A proline-rich loop beside exposed β-strands poses an awkward chemical problem. A binder must cover nonpolar rings and side chains while accommodating the backbone groups and charges among them. The target here, an acylphosphatase from Pseudomonadota, presented such a site.

Target sequence: MDSNSNAQARVARLIRVRGLVQGVGFRAACMRHARGLGIVGWVRNRSDGSVEALLLGAPELLDRMCAWLQGGVAGARVTGVEVEPAPLPDPAPSGFEMLPTR

The starting design was a minibinder of 81 residues: MTIKELAKELNKEFKISKKKISEKFLLRFLEQAVELYFGGDSKKKELTEKDIKILRRMLKRFLKYQGKEVEKYRKKKGYLD

Structure prediction before any mutation:
């Protein structure tokens, strides 16, 4: 695996996606899309029906990922995407994973 | 000490140094950091001295190294006092 990203340019964002987003393959689609962009972090369901993600990457790539979340998953109906800056983890995740429901 | 108490302490410290960083922003940062990296219920967790030292370091880095993105967010959300 080649890491051609500039780690000094990475930021972290905490994302909450609301709507009809569970039980429709949303997390798997998120994982595939994030990996395709070189974004690391994780995605999980929340017990309130939302999907939550921590995204680490270059700001432009995170902007593209967040824009995609609005309508990029067939079968989902997104009513809101909340985005916050988040503290960078140390160590940073090496890939993008699905975590258990929280 | 709880994250609510720490947020108040940090807010007071920033006022002394003439930095306007609201208690509401600080509490949200602490909630995020504890929930993401420390485990447990962030609102009920009793922070140890080691926890507080780590959280203070994380906050300093957050403001310094992500500062432009954080500043835009604070303005957008009205976290400036």
């Amino acid at each position: 695996m080649d890491s051609n990203s500039n780690a000094q340019a990475r930021v972290a964002r905490l994302i909450r996606v609301r709507g009809l987003v569970q039980g429709v393959g949303f997390r798997a689609a998120c994982m595939r899309h994030a990996r395709g962009l070189g974004i690391v972090g994780w995605v999980r369901n929340r017990s309130d029906g939302s999907v939550e993600a921590l995204l680490l990457g270059a700001p432009e790539l995170l902007d593209r990922m967040c824009a995609w979340l609005q309508g990029g998953v067939a079968g989902a109906r997104v009513t809101g995407v909340e985005v916050e800056p988040a503290p960078l983890p140390d160590p940073a995740p090496s890939g993008f994973e699905m975590l258990p429901t929280r | 000490m709880t994250i609510k108490e720490l947020a108040k302490e940090l807010n007071k410290e920033f006022k002394i140094s003439k930095k306007k960083i609201s208690e509401k922003f600080l509490l949200r940062f602490l909630e995020q950091a504890v929930e993401l990296y420390f485990g447990g219920d962030s609102k009920k967790k009793e922070l140890t001295e080691k926890d507080i030292k780590i959280l203070r370091r994380m906050l300093k880095r957050f403001l310094k190294y992500q500062g432009k993105e954080v500043e835009k967010y604070r303005k957008k959300k009205g976290y400036l006092d």

Nothing was measured in a laboratory: every structure was predicted, and every outcome was a computed judgment of the interface.

Binder helices 2 and 3 faced the target, mainly along the stretch from E84 to P89, where a strand runs into a loop. They also reached the target's strand residues V11, R13 and W42. Each candidate carried one swap in the binder and was compared with the template, the best design up to that point.

## Candidate 1: E69K

E69K, in helix 3, scored below the template. The glutamate had formed a salt bridge with target R13, whereas lysine only grazed target P59. Placing a positive charge near arginine probably cost more than new contacts elsewhere returned.

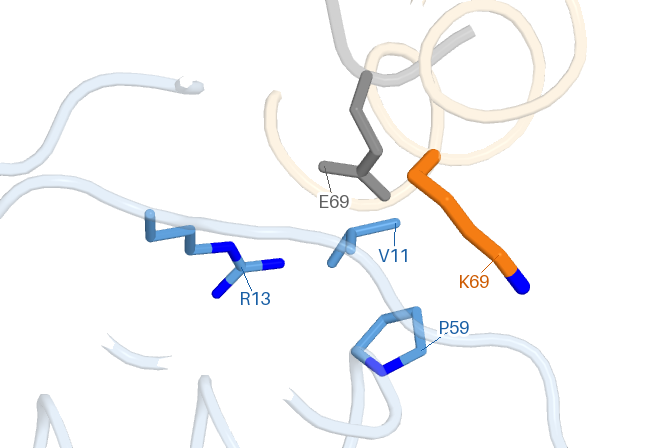
E69K near target V11, R13 and P59, with the old side chain gray, the new one orange and target residues blue. Each close-up shows one of several predicted models, with close polar atoms joined by dashes; the text follows the consensus of the predictions, so the two can differ.

## Candidate 2: A33M

The helix 2 swap A33M scored far below the template. Alanine had just reached target P87, and with methionine the binder could not be placed reliably. The longer side chain may have lacked room.

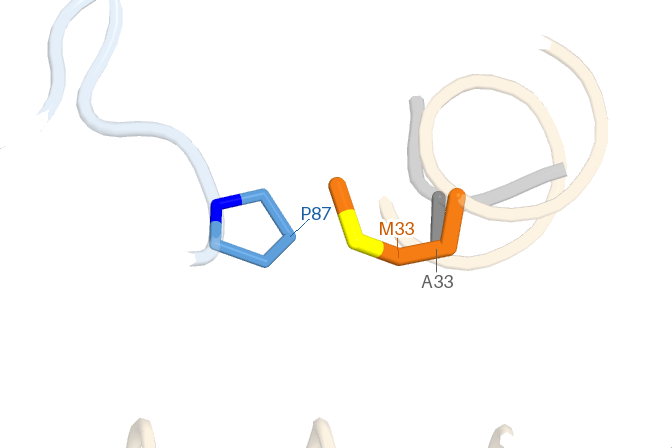
A33M beside target P87, with the variant laid onto the earlier design's pose.

## Candidate 3: Q66R

With Q66R in helix 3, the design scored below the template. Glutamine had rested against target V11 and hydrogen-bonded to the backbone of target A86. Arginine may have suited that spot poorly, but the predicted complex was too uncertain to show how.

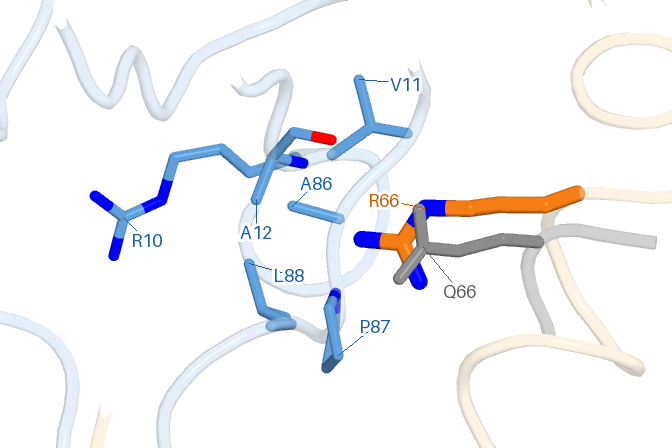
Q66R among target V11, A12, A86 and their neighbors.

## Candidate 4: R28I

R28I, in helix 2, scored about level with the template and was not kept. Arginine's salt bridge to target E84 disappeared, and isoleucine found no lasting partner. Either the bridge contributed little or shifts elsewhere offset its loss.

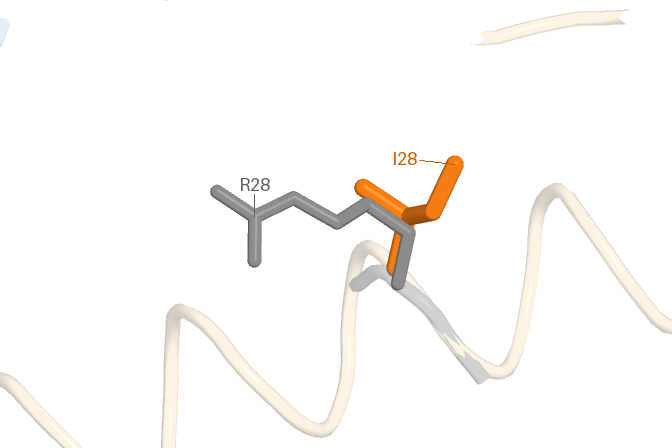
R28I, with the old binder laid onto the new pose.

## Candidate 5: Q32I

Q32I, in helix 2, scored far above the template. Glutamine had hydrogen-bonded to the target's E84 and P85 backbone while touching P87. Isoleucine instead lay against target L14, E84 and A86, and binder Q66 gained a hydrogen bond to the backbone of target A12.

Covering the nonpolar L14 and A86 plausibly repaid the lost hydrogen bonds, which can be worth little where water offers substitutes. This candidate became the template.

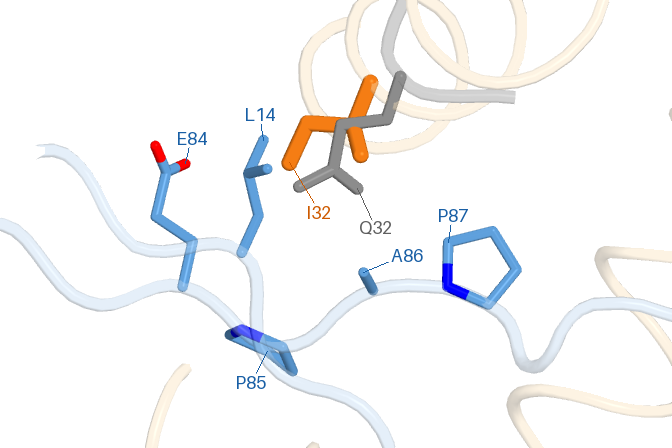
Q32I with target L14 and E84 through P87.

## Candidate 6: I16K

The helix 1 swap I16K scored above the template. Neither residue held a consistent contact with the target, so the interface did not explain the gain. Lysine may simply have suited the binder's surface better. It was carried forward alongside I32.

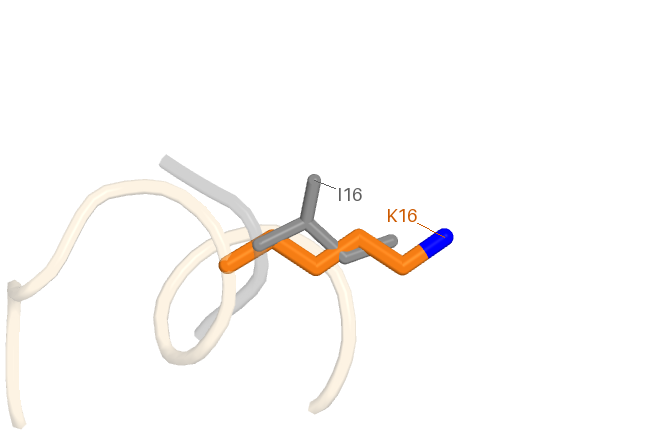
The binder's I16K swap in close-up.

## Candidate 7: L36H

L36H, in helix 2, fell far below the template. Leucine had leaned on target W42. Histidine kept that contact, reached target L14 and hydrogen-bonded to target R44, while binder E35 gained salt bridges to target R44 and R46. These additions did not explain the drop, though partly burying a polar ring may have been costly.

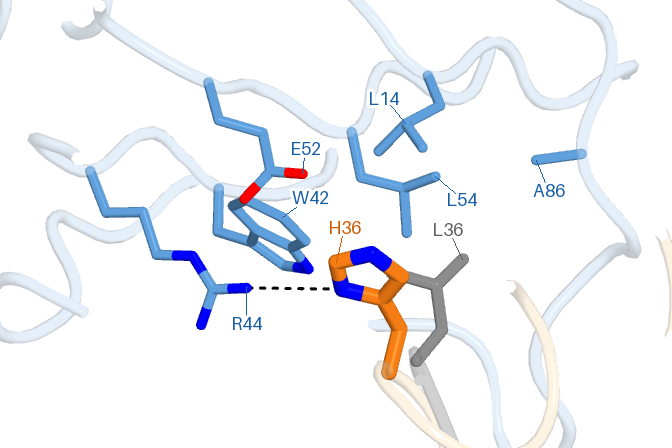
L36H with target L14, W42, R44 and nearby residues.

## Candidate 8: R56K

Swapping R56K in helix 3 left the score essentially unchanged, and the template stood. Both residues were positively charged, and neither engaged the target steadily.

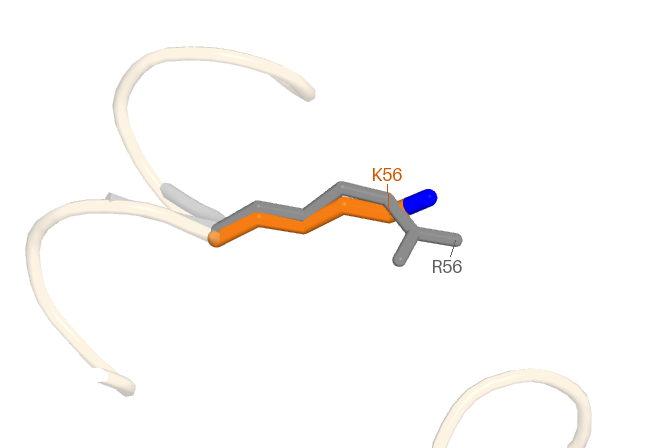
Close-up of R56K on the binder.

## Candidate 9: I32Y

I32Y scored far below the template. Tyrosine still met target L14 and E84 and added a hydrogen bond to E84, but lost the contact with target A86. Glutamine had also bonded to E84, so both comparisons suggested that compact nonpolar packing mattered more at this helix 2 position.

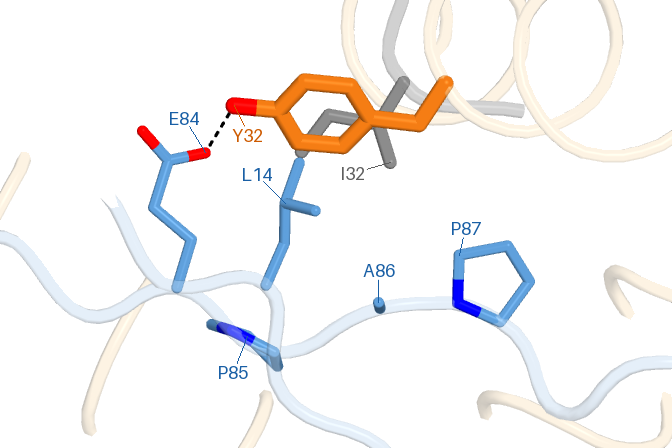
I32Y against target L14 and E84 through P87.

## Candidate 10: A33G

The candidate bearing A33G landed far below the template. Removing the methyl group ended a faint contact with target P87, and glycine may also have loosened helix 2. Together with the methionine result, this suggested a need for a small, helix-favoring residue.

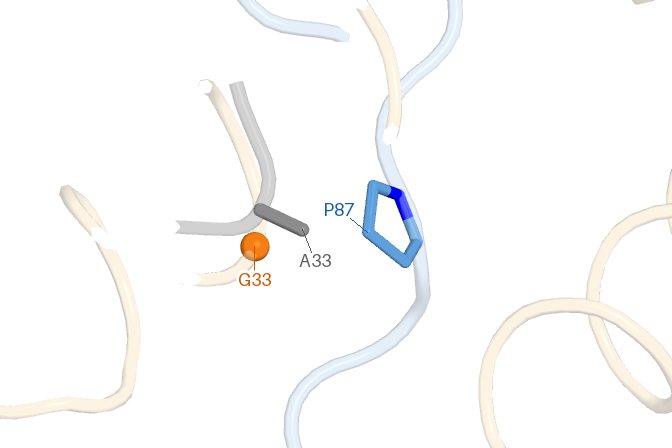
A33G next to target P87.

## Candidate 11: R61Y

R61Y, in helix 3, scored below the template. Arginine had no regular partner on the target, and tyrosine merely brushed target L88. The contacts left the decline unexplained.

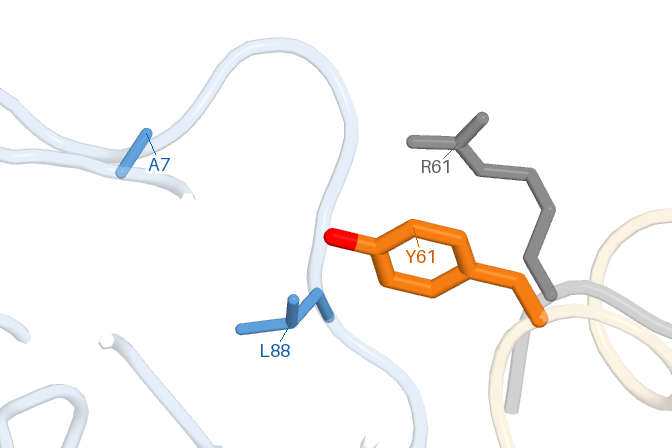
R61Y with target A7 and L88.

## Candidate 12: G67P

G67P put the design far below the template. Neither residue made a persistent target contact. Proline lacks the amide hydrogen that a helix uses, however, and probably distorted helix 3 beside the binder's Q66.

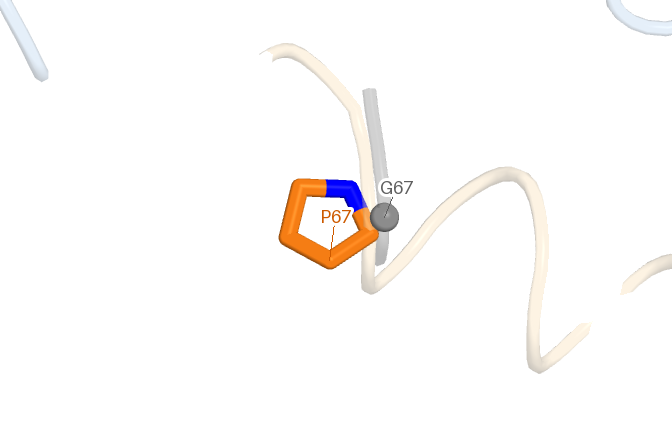
The binder at the G67P swap.

## Candidate 13: Q66M

Q66M scored far below the template. Glutamine had touched target V11 and hydrogen-bonded to the backbone at target A12 and A86. Methionine spread over target V11, A12, P85 and L88 but made no such bonds. It likely covered backbone polar groups without satisfying them, and arginine's earlier result suggested that polarity alone was insufficient.

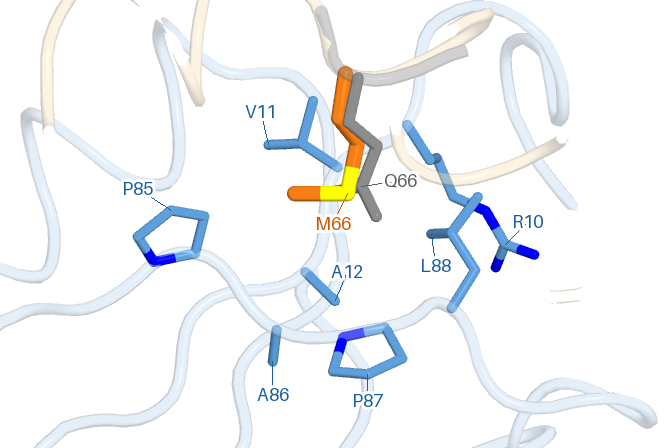
Q66M among target V11, A12, P85, A86, L88 and their neighbors.

## Candidate 14: E69I

With E69I, the score dropped far below the template's. Glutamate had lain against target V11 and paired with target R13, but isoleucine only skimmed them. Hydrogen bonds from binder Q66 to target A12 and binder Y73 to target E84 also vanished. As with lysine, losing the negative charge was a likely cause.

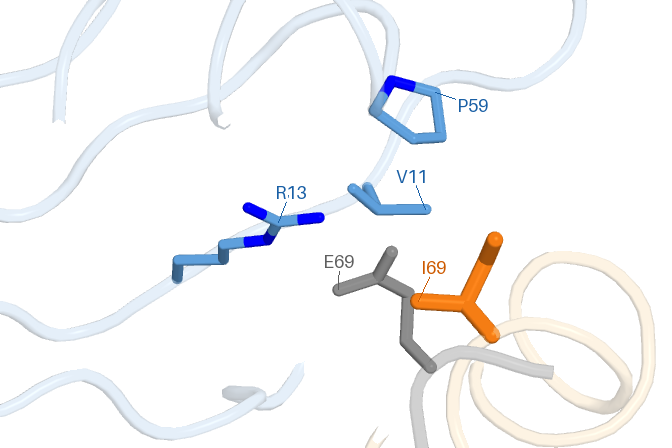
E69I near target V11, R13 and P59.

## Candidate 15: S17K

S17K, in helix 1, roughly matched the template and was set aside. Neither side chain settled against the target. The benefit of lysine at binder position 16 did not extend to its neighbor.

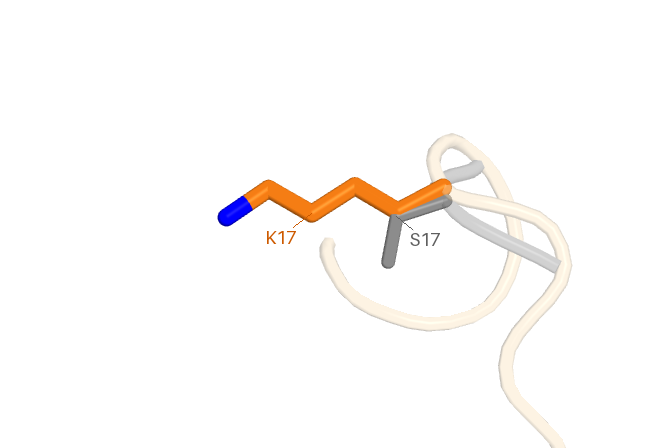
A close view of the binder's S17K swap.

## Candidate 16: L36A

L36A came in far below the template. Alanine lost leucine's contact with target W42 and made only glancing contact with target L54 and P89. Since histidine had also scored poorly, this position appeared to need both bulk and nonpolar character.

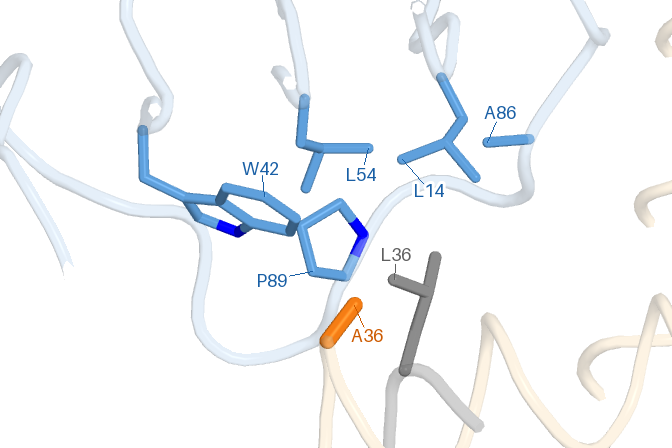
L36A with target L14, W42, L54, A86 and P89.

## Candidate 17: Y73D

The helix 3 swap Y73D scored far below the template. Tyrosine had covered target E84 and P85 and hydrogen-bonded to E84, whereas aspartate retained only the P85 contact. Losing the ring and bringing a like charge near E84 probably outweighed a new salt bridge between binder K77 and that glutamate.

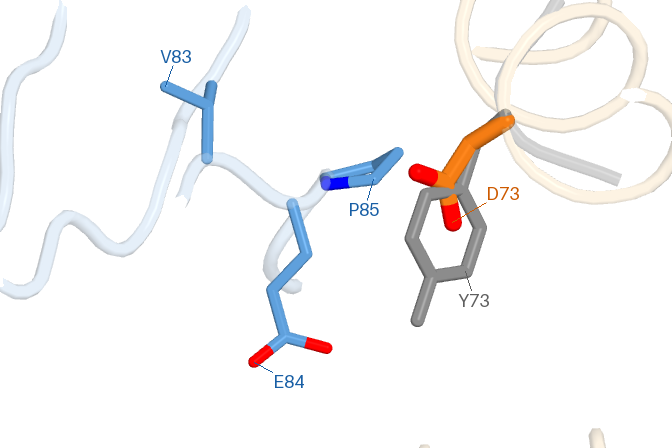
Y73D beside target V83, E84 and P85.

## The resulting design

The best design was Q32I/I16K, which scored far above the start and had a confidently predicted interface.

Final sequence: MTIKELAKELNKEFKKSKKKISEKFLLRFLEIAVELYFGGDSKKKELTEKDIKILRRMLKRFLKYQGKEVEKYRKKKGYLD

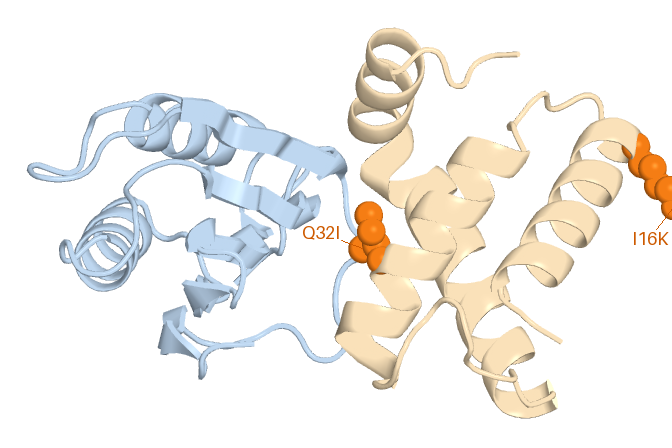
The final complex, with the target pale blue, the binder pale orange and the side chains changed by Q32I/I16K as orange spheres.

## What the target wants

The predictions favored well-fitted nonpolar side chains on binder helix 2: isoleucine at 32 against target L14 and A86, leucine at 36 against target W42, and a small alanine at 33. Binder F29, Y37, M58 and F62 gathered around target P87, although no swap tested them.

On helix 3, the predictions favored specific polar partners: glutamine at 66 for the target backbone at A12 and A86, glutamate at 69 for target R13, and tyrosine at 73 for target E84 and P85. Away from the interface, lysine was preferred to isoleucine at binder position 16, while the salt bridge from binder R28 appeared dispensable.

For predicted binding, the binder choices to avoid were polar or bulky residues at 32, methionine or glycine at 33, small or polar residues at 36, tyrosine at 61, proline within helix 3, and giving up the polar contacts at 66, 69 and 73. Added contacts alone did not ensure a better score.